The target is a DUF4160 domain-containing protein from Hyphomicrobiales, possibly a single domain of it: MPVVAMVDGVKIEFYPDEHPPPHFHARYAEHVAQIEIRTAKVLRGSLPPAKLGRVLSWASRHYMGLMDAWTAVEELRKPEKIDD

The starting design is a minibinder of 85 residues: QIWTKYRTKDGKILAIAEDGDDAYAALARKMKDYIRVPAYRPMSKEELKKPKLTLIDNDTGETIEIPKSDLTFLGEVSQLSFDFQ

The predicted pose of the binder on its target:
């Protein structure tokens, strides 16, 4: 799985062959959440509240990088790492 | 856990969750094409009782103070969301 970032121990992943709206997967231990990039909405799953908040704040600072990663995997390319 | 959402006087959304002795506050702002969450922090129950809530902007380090008198209740949700219409 392409991991583009690590945010407070949460892996930020993009999977190919997924449908809109553009989203990423945030994985922390057994927890995984699908988070919509544009709206910051948790589409599926969950994270502990402390982790969720840090991920959402981080994601809002990296909106364009997250959208670029979505486009990359849609086009079957390796997404670039997103530095904080 | 349940997130209680409020609208601030300047049009942001403040969401507060309590989980036992822990509490969390998140602040969101509508941008043209996306939602920004400039502030998120843990809170104590004592802090939640104060007449003003204090957050830190995660990008600038600046203090954000939100008087409770400025808040308008929007509702409660089981999954955090920021609906600006």
């Amino acid at each position: 799985m392409p991991v583009v970032a690590m945010v407070d121990g949460v892996k930020i992943e993009f999977y190919p062959d997924e449908h809109p709206p553009p989203h990423f997967h945030a994985r922390y231990a057994e927890h995984v959440a699908q988070i919509e990039i544009r709206t910051a909405k948790v589409l599926r799953g969950s994270l502990p509240p402390a982790k969720l908040g840090r991920v959402l704040s981080w994601a809002s600072r990296h909106y364009m990088g997250l959208m670029d990663a979505w486009t990359a995997v849609e086009e079957l390319r390796k997404p670039e790492k997103i530095d904080d | 856990q349940i997130w209680t959402k409020y609208r601030t006087k300047d049009g942001k959304i403040l969401a507060i969750a309590e989980d036992g002795d822990d509490a969390y506050a998140a602040l969101a702002r509508k941008m043209k094409d996306y939602i920004r969450v400039p502030a998120y922090r843990p809170m104590s129950k004592e802090e939640l009782k104060k007449p003003k809530l204090t957050l830190i902007d995660n990008d600038t380090g600046e203090t954000i103070e939100i008087p409770k008198s400025d808040l308008t209740f929007l509702g409660e949700v089981s999954q955090l969301s920021f609906d600006f219409q």

The site on the target combines a loop, Arg38 to Gly45, with a helical surface running from Pro49 to Tyr63. At the start, binder Gln1, Trp3, Tyr24 and Tyr40 gather around target Pro49. The binder loop from Tyr34 to Val37 spans target Arg38, Thr39 and the helical surface near Ser60, while binder Leu80 rests against target Leu52 and Leu56. All structures and outcomes here are computed predictions, not measurements.

## Pro42 to leucine

In mutant P42L, predicted binding is greatly enhanced. Binder position 42 lies in a strand and makes no steady target contact with either side chain, although binder Ser81 gains a contact with target Lys41. Leucine restores the backbone NH that proline lacks, so it may help indirectly by settling the strand. The swap is carried forward.

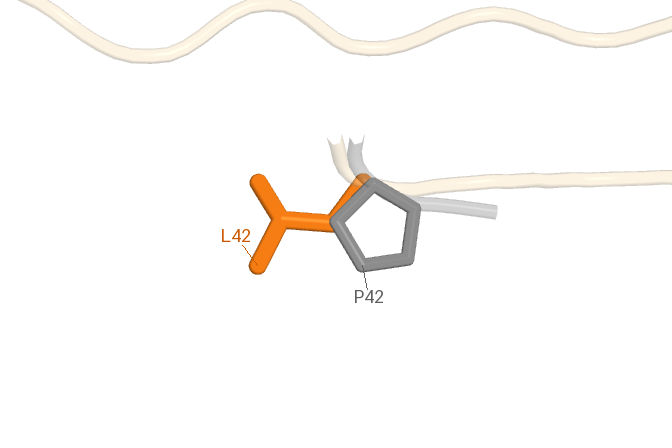
P42L, with the old side chain gray and the new one orange; target residues, blue in close-ups, are too distant to appear here. Each close-up shows one of several predicted models, with close polar atoms joined by dashes; the discussion ignores those that don't recur across predictions.

## Ile35 to leucine

Against the best design so far, I35L is predicted to be a much weaker binder. Binder Ile35 forms a backbone-to-backbone hydrogen bond with target Arg38 and leans on target Thr39. The mutant cannot be placed reliably on the target, and these contacts do not explain why so modest a swap costs so much here. Ile35 stays.

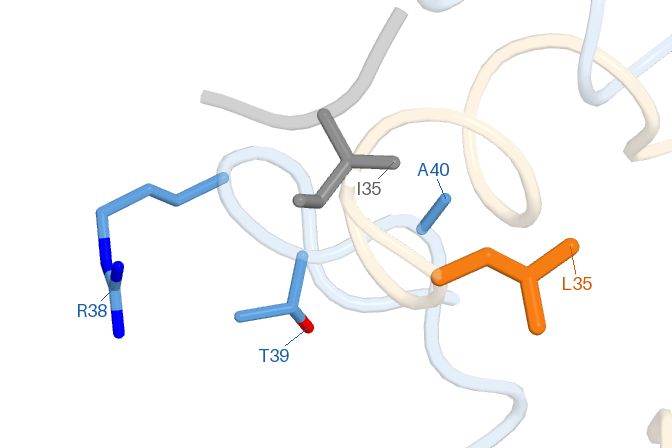
I35L overlaid on the earlier pose, beside target Arg38, Thr39 and Ala40.

## Phe82 to aspartate

The prediction for F82D is sharply reduced binding. Phe82, in a binder loop, lies against target Ala40, whereas the mutant has no dependable bound arrangement. A small charged group is probably a poor substitute for a ring covering nonpolar surface. Phe82 is kept.

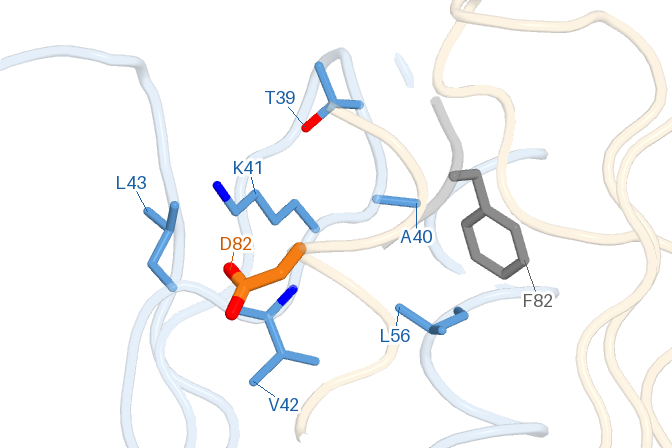
F82D overlaid on the earlier pose, with target Thr39 through Leu43 and Leu56.

## Gln1 to phenylalanine

The computed effect of Q1F on binding is strongly detrimental. The binder's terminal Gln1 touches target Pro49. Aromatic rings often stack well on proline, but this mutant yields no convincing complex, perhaps because the rigid ring does not fit there. The swap is dropped.

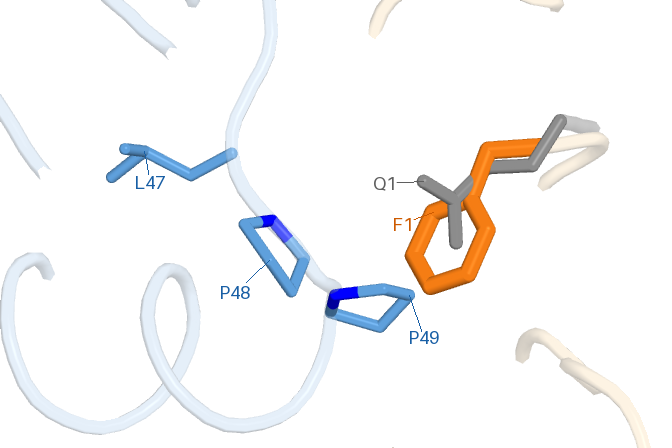
Q1F overlaid on the earlier pose, near target Leu47, Pro48 and Pro49.

## Gln1 to methionine

In mutant Q1M, modelled binding is greatly diminished. Methionine touches target Pro49 as glutamine does, and binder Asp59 gains a contact with target Arg61, but binder Trp3 loses its hold on that proline. Both hydrophobic replacements at position 1 may disturb the packing around target Pro49. Gln1 remains.

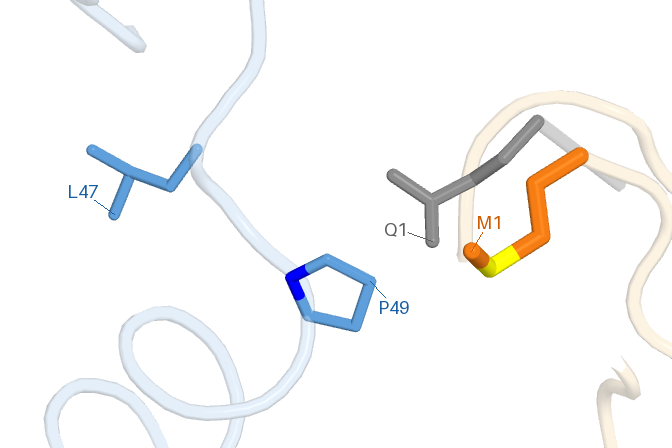
Q1M beside target Leu47 and Pro49.

## Tyr40 to tryptophan

Compared with the best design so far, Y40W is expected to bind far more weakly. In the starting complex, binder Tyr40 reaches from a strand to hydrogen-bond with the backbone of target Pro49 and Ala50, and lies over target Ala50 and Gly53. Tryptophan leaves the binder's placement uncertain, plausibly because it is larger and lacks the hydroxyl. Tyr40 is retained.

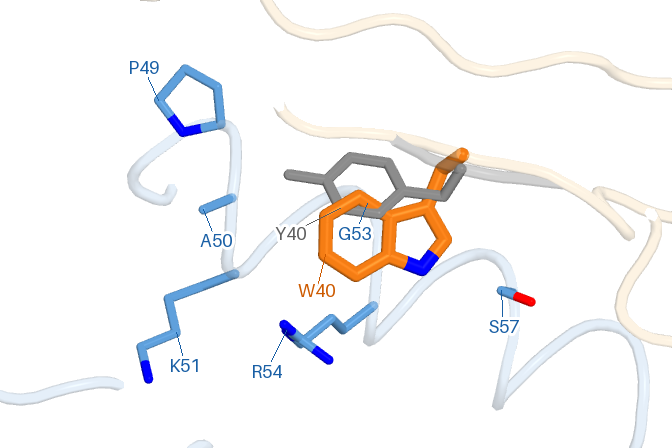
Y40W overlaid on the earlier pose, with target residues including Pro49, Ala50 and Gly53.

## Arg36 to methionine

For R36M, the prediction is improved binding. Arg36, in a binder loop, hydrogen-bonds to the backbone of target Ser60 and touches target Ser60 and Arg61. Methionine keeps only the packing against Ser60. The gain despite these losses may come from removing a positive charge beside target Arg61. R36M joins P42L in the best design so far.

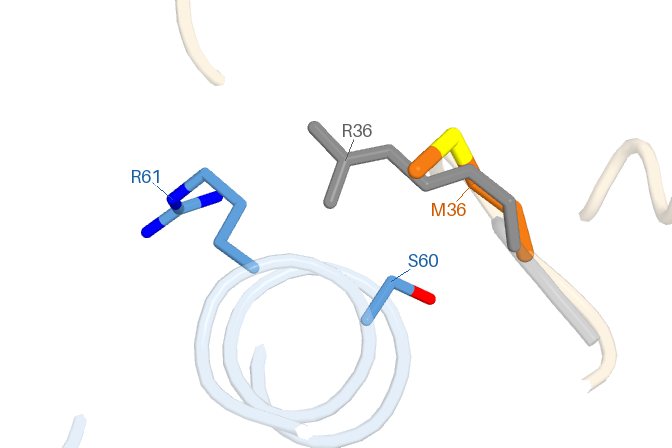
R36M beside target Ser60 and Arg61.

## Phe82 to leucine

F82L has a strongly unfavorable effect on predicted binding. Binder Phe82 now bridges target Ala40 and Leu56, while leucine only grazes these and target Thr39. Binder Ser81 also loses target Lys41. Hydrophobic character alone seems insufficient without the ring's reach, and Phe82 stays.

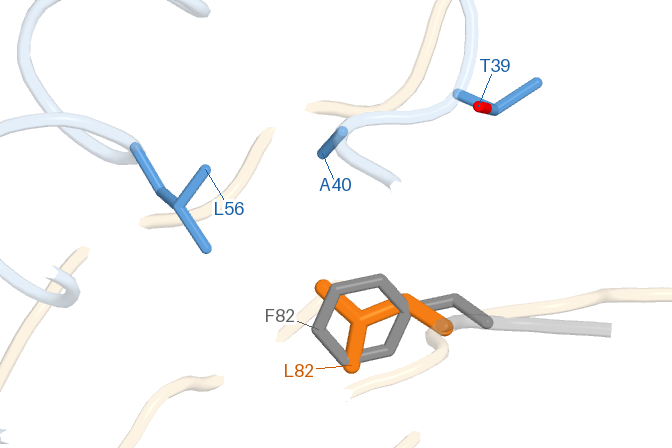
F82L with target Thr39, Ala40 and Leu56.

## Leu80 to tryptophan

In mutant L80W, computed binding falls steeply. Leu80, in a binder loop, shares a backbone hydrogen bond with target Val42 and touches target Leu52. Tryptophan keeps both and adds packing against target Val42 and Leu56. However, hydrogen bonds disappear between binder Val37 and target Ser57, and between binder Gln79 and target Gly45. The bulky ring may wedge the surfaces apart, and it is not kept.

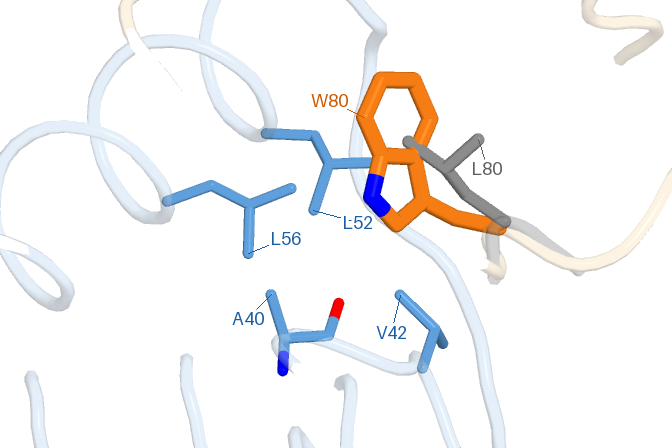
L80W among target Ala40, Val42, Leu52 and Leu56.

## Tyr34 to leucine

Beside the best design so far, Y34L is modelled as a much weaker binder. The binder's loop residue Tyr34 lies against target Arg38 and Tyr63, and with leucine no reliable complex emerges. A flat ring probably suits these guanidinium and aromatic neighbors better than a branched chain does. Tyr34 remains.

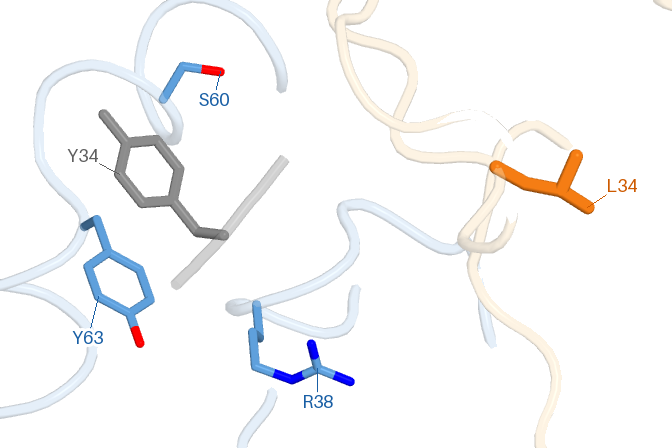
Y34L overlaid on the earlier pose, near target Arg38, Ser60 and Tyr63.

## Ser81 to tryptophan

S81W is predicted to reduce binding severely. Binder Ser81 touches target Lys41, whereas the mutant finds no well-defined position. An indole may crowd the spot where the binder and target loops run close together. The swap is set aside.

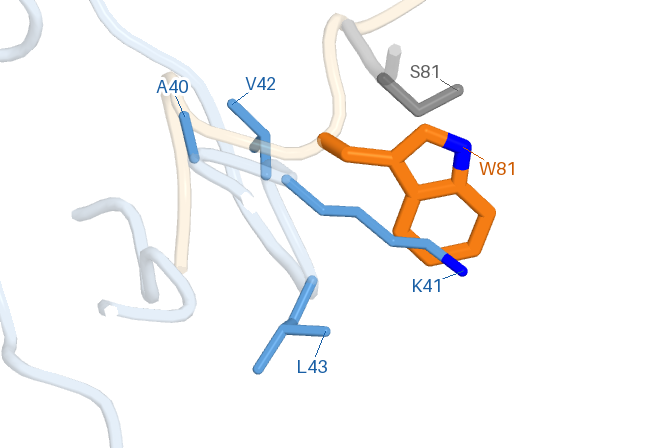
S81W overlaid on the earlier pose, alongside target Ala40 through Leu43.

## Ile35 to leucine, beside Met36

The effect of I35L on predicted binding is now favorable. Like isoleucine, binder Leu35 makes the backbone hydrogen bond to target Arg38 and rests on target Thr39, so the contacts do not explain the gain. Only R36M separates this mutant from the earlier I35L mutant, which suggests that the swap's value depends on its neighbor. Leu35 is carried forward with Leu42 and Met36.

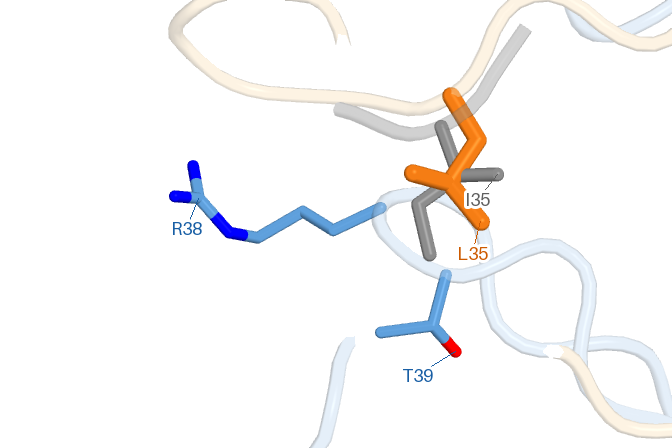
I35L beside target Arg38 and Thr39.

## Asp33 to phenylalanine

In mutant D33F, expected binding is greatly diminished. Binder Asp33 hydrogen-bonds through its backbone to target Arg38 and touches target Tyr63. The mutant gives no trustworthy complex. A small acidic residue may better support this loop's shape near the target arginine, and Asp33 is kept.

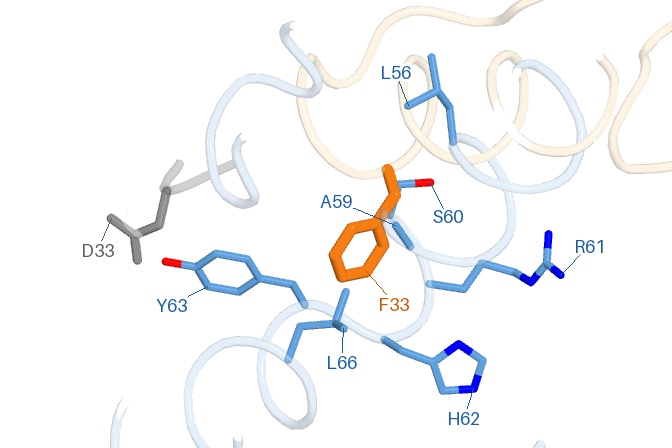
D33F overlaid on the earlier pose, with target residues including Ser60, Arg61 and Tyr63.

## Leu74 to isoleucine

Relative to the best design so far, L74I is predicted to bind much more weakly. Leu74 sits in a binder strand without lasting target contact, yet the mutant's placement becomes uncertain. Interface contacts offer no explanation, though the binder's own packing might be disturbed. Leu74 stays.

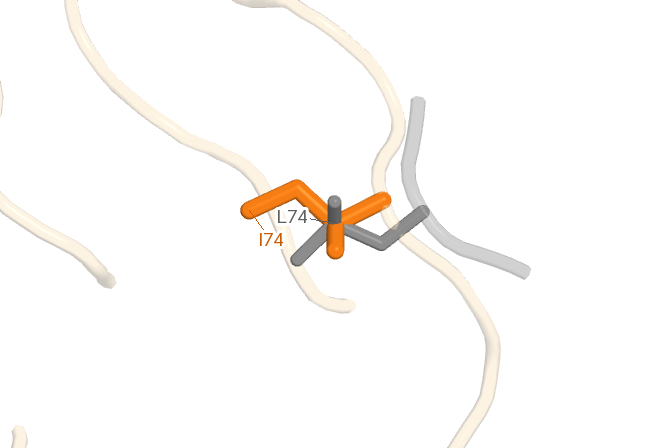
L74I overlaid on the earlier pose, with no target residue near enough to draw.

## Gly61 to aspartate

The prediction for G61D is a large loss of binding. Binder Gly61, also in a strand, has no steady partner on the target, and the mutant cannot be positioned with confidence. The cause may be indirect, since glycine permits backbone angles and close packing that other residues resist. The swap is dropped.

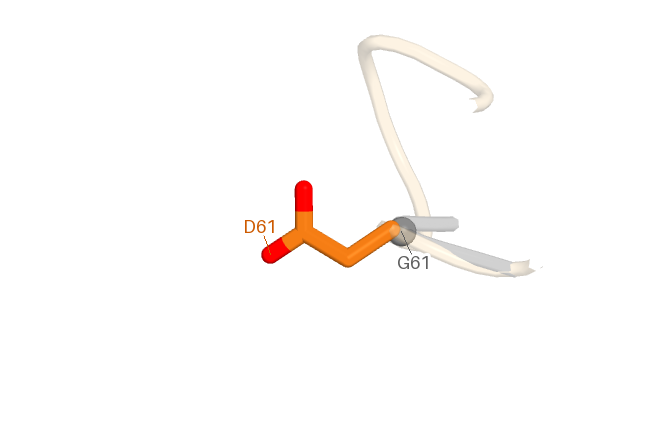
G61D overlaid on the earlier pose, with no target residue in range.

## Leu35 to phenylalanine

The modelled effect of L35F on binding is highly detrimental. Binder Phe35 only brushes target Arg38, losing leucine's backbone hydrogen bond to it and the contact with target Thr39. The ring may keep the two backbones from meeting. Leu35 is retained.

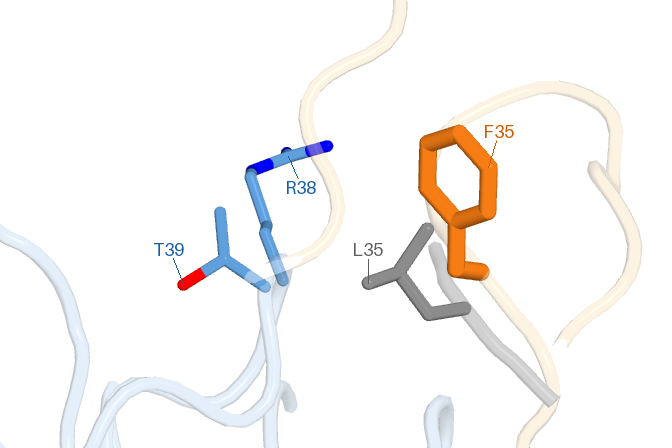
L35F beside target Arg38 and Thr39.

## Phe82 to threonine

In mutant F82T, predicted binding drops sharply. Where binder Phe82 spans target Ala40 and Leu56, threonine gives no credible bound structure. Together with aspartate and leucine, it points to a need for a large nonpolar surface here. Phe82 remains.

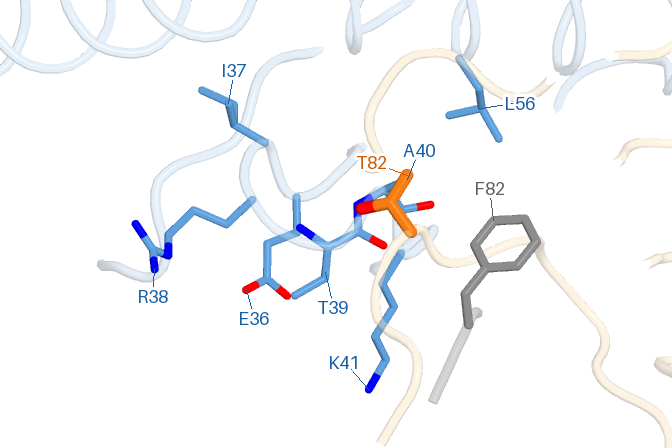
F82T overlaid on the earlier pose, with target Glu36 through Lys41 and Leu56.

## Leu35 to tyrosine

Against the best design so far, L35Y is expected to be a far weaker binder. Binder Tyr35 keeps the contact with target Thr39 but loses the backbone hydrogen bond to target Arg38. Phenylalanine loses the same bond, suggesting that aromatic bulk interferes with backbone pairing. Leu35 stays.

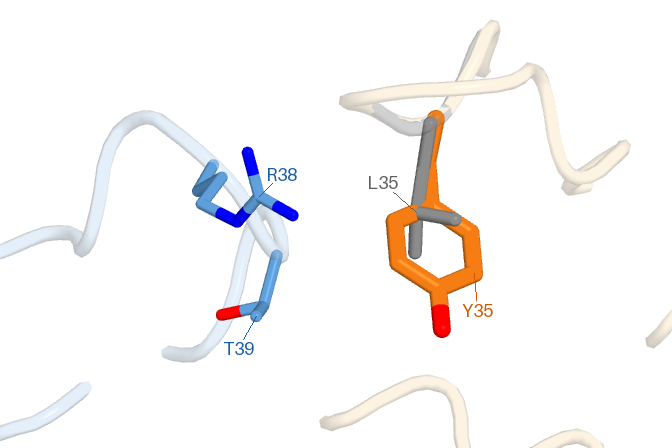
L35Y beside target Arg38 and Thr39.

## Tyr24 to serine

Y24S is computed to reduce binding greatly. From its strand, binder Tyr24 covers target Pro49 and Ala50, while the mutant has no settled place on the target. Serine is probably too short and polar to cover this patch. Tyr24 is kept.

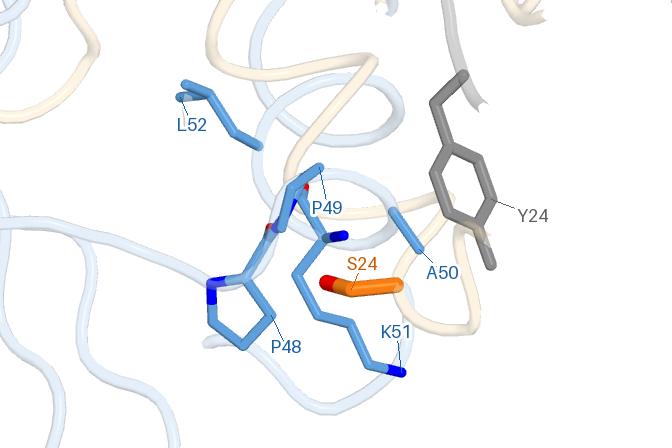
Y24S overlaid on the earlier pose, near target Pro48 through Leu52.

## What the target asks of a binder

The best design overall carries I35L, R36M and P42L. Its interface is modelled with confidence, and it is predicted to bind far better than the start.

Its sequence is: QIWTKYRTKDGKILAIAEDGDDAYAALARKMKDYLMVPAYRLMSKEELKKPKLTLIDNDTGETIEIPKSDLTFLGEVSQLSFDFQ

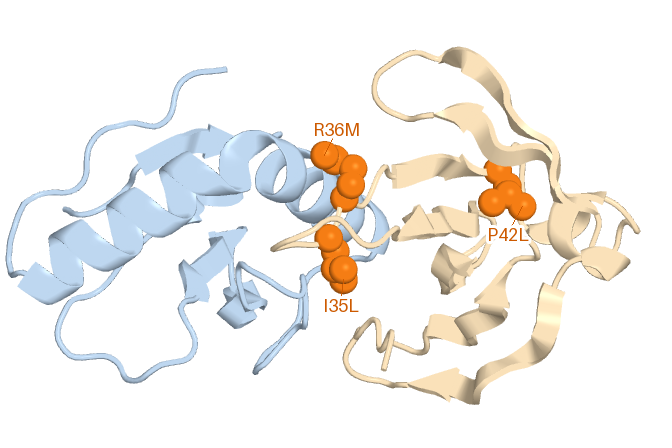
The whole final complex, with the target pale blue, the binder pale orange and the side chains changed by I35L, R36M and P42L as orange spheres.

Around target Pro49 and Ala50, the predictions favor aromatic cover from binder Trp3 and Tyr24, with glutamine at position 1. They also prefer tyrosine to tryptophan at binder position 40, although Tyr40 makes no steady target contact in the final complex.

Near target Arg38, Ser60 and Tyr63, they favor a binder loop with Asp33, aromatic Tyr34, an aliphatic residue at 35 and uncharged Met36. Leucine is preferred at 35 only with that methionine present. Along the target loop and nearby Leu52 and Leu56, they favor binder Leu80, a small Ser81 and the full ring of Phe82. Backbone hydrogen bonds from binder positions 35, 37 and 80 tie these loops to the target.

Away from the interface, the predictions favor leucine over proline at binder position 42, and leaving Gly61 and Leu74 alone. They disfavor shrinking the binder's rings at 24, 34 or 82 and adding aromatic bulk at 1, 33, 35, 80 or 81, even where that bulk brings extra packing.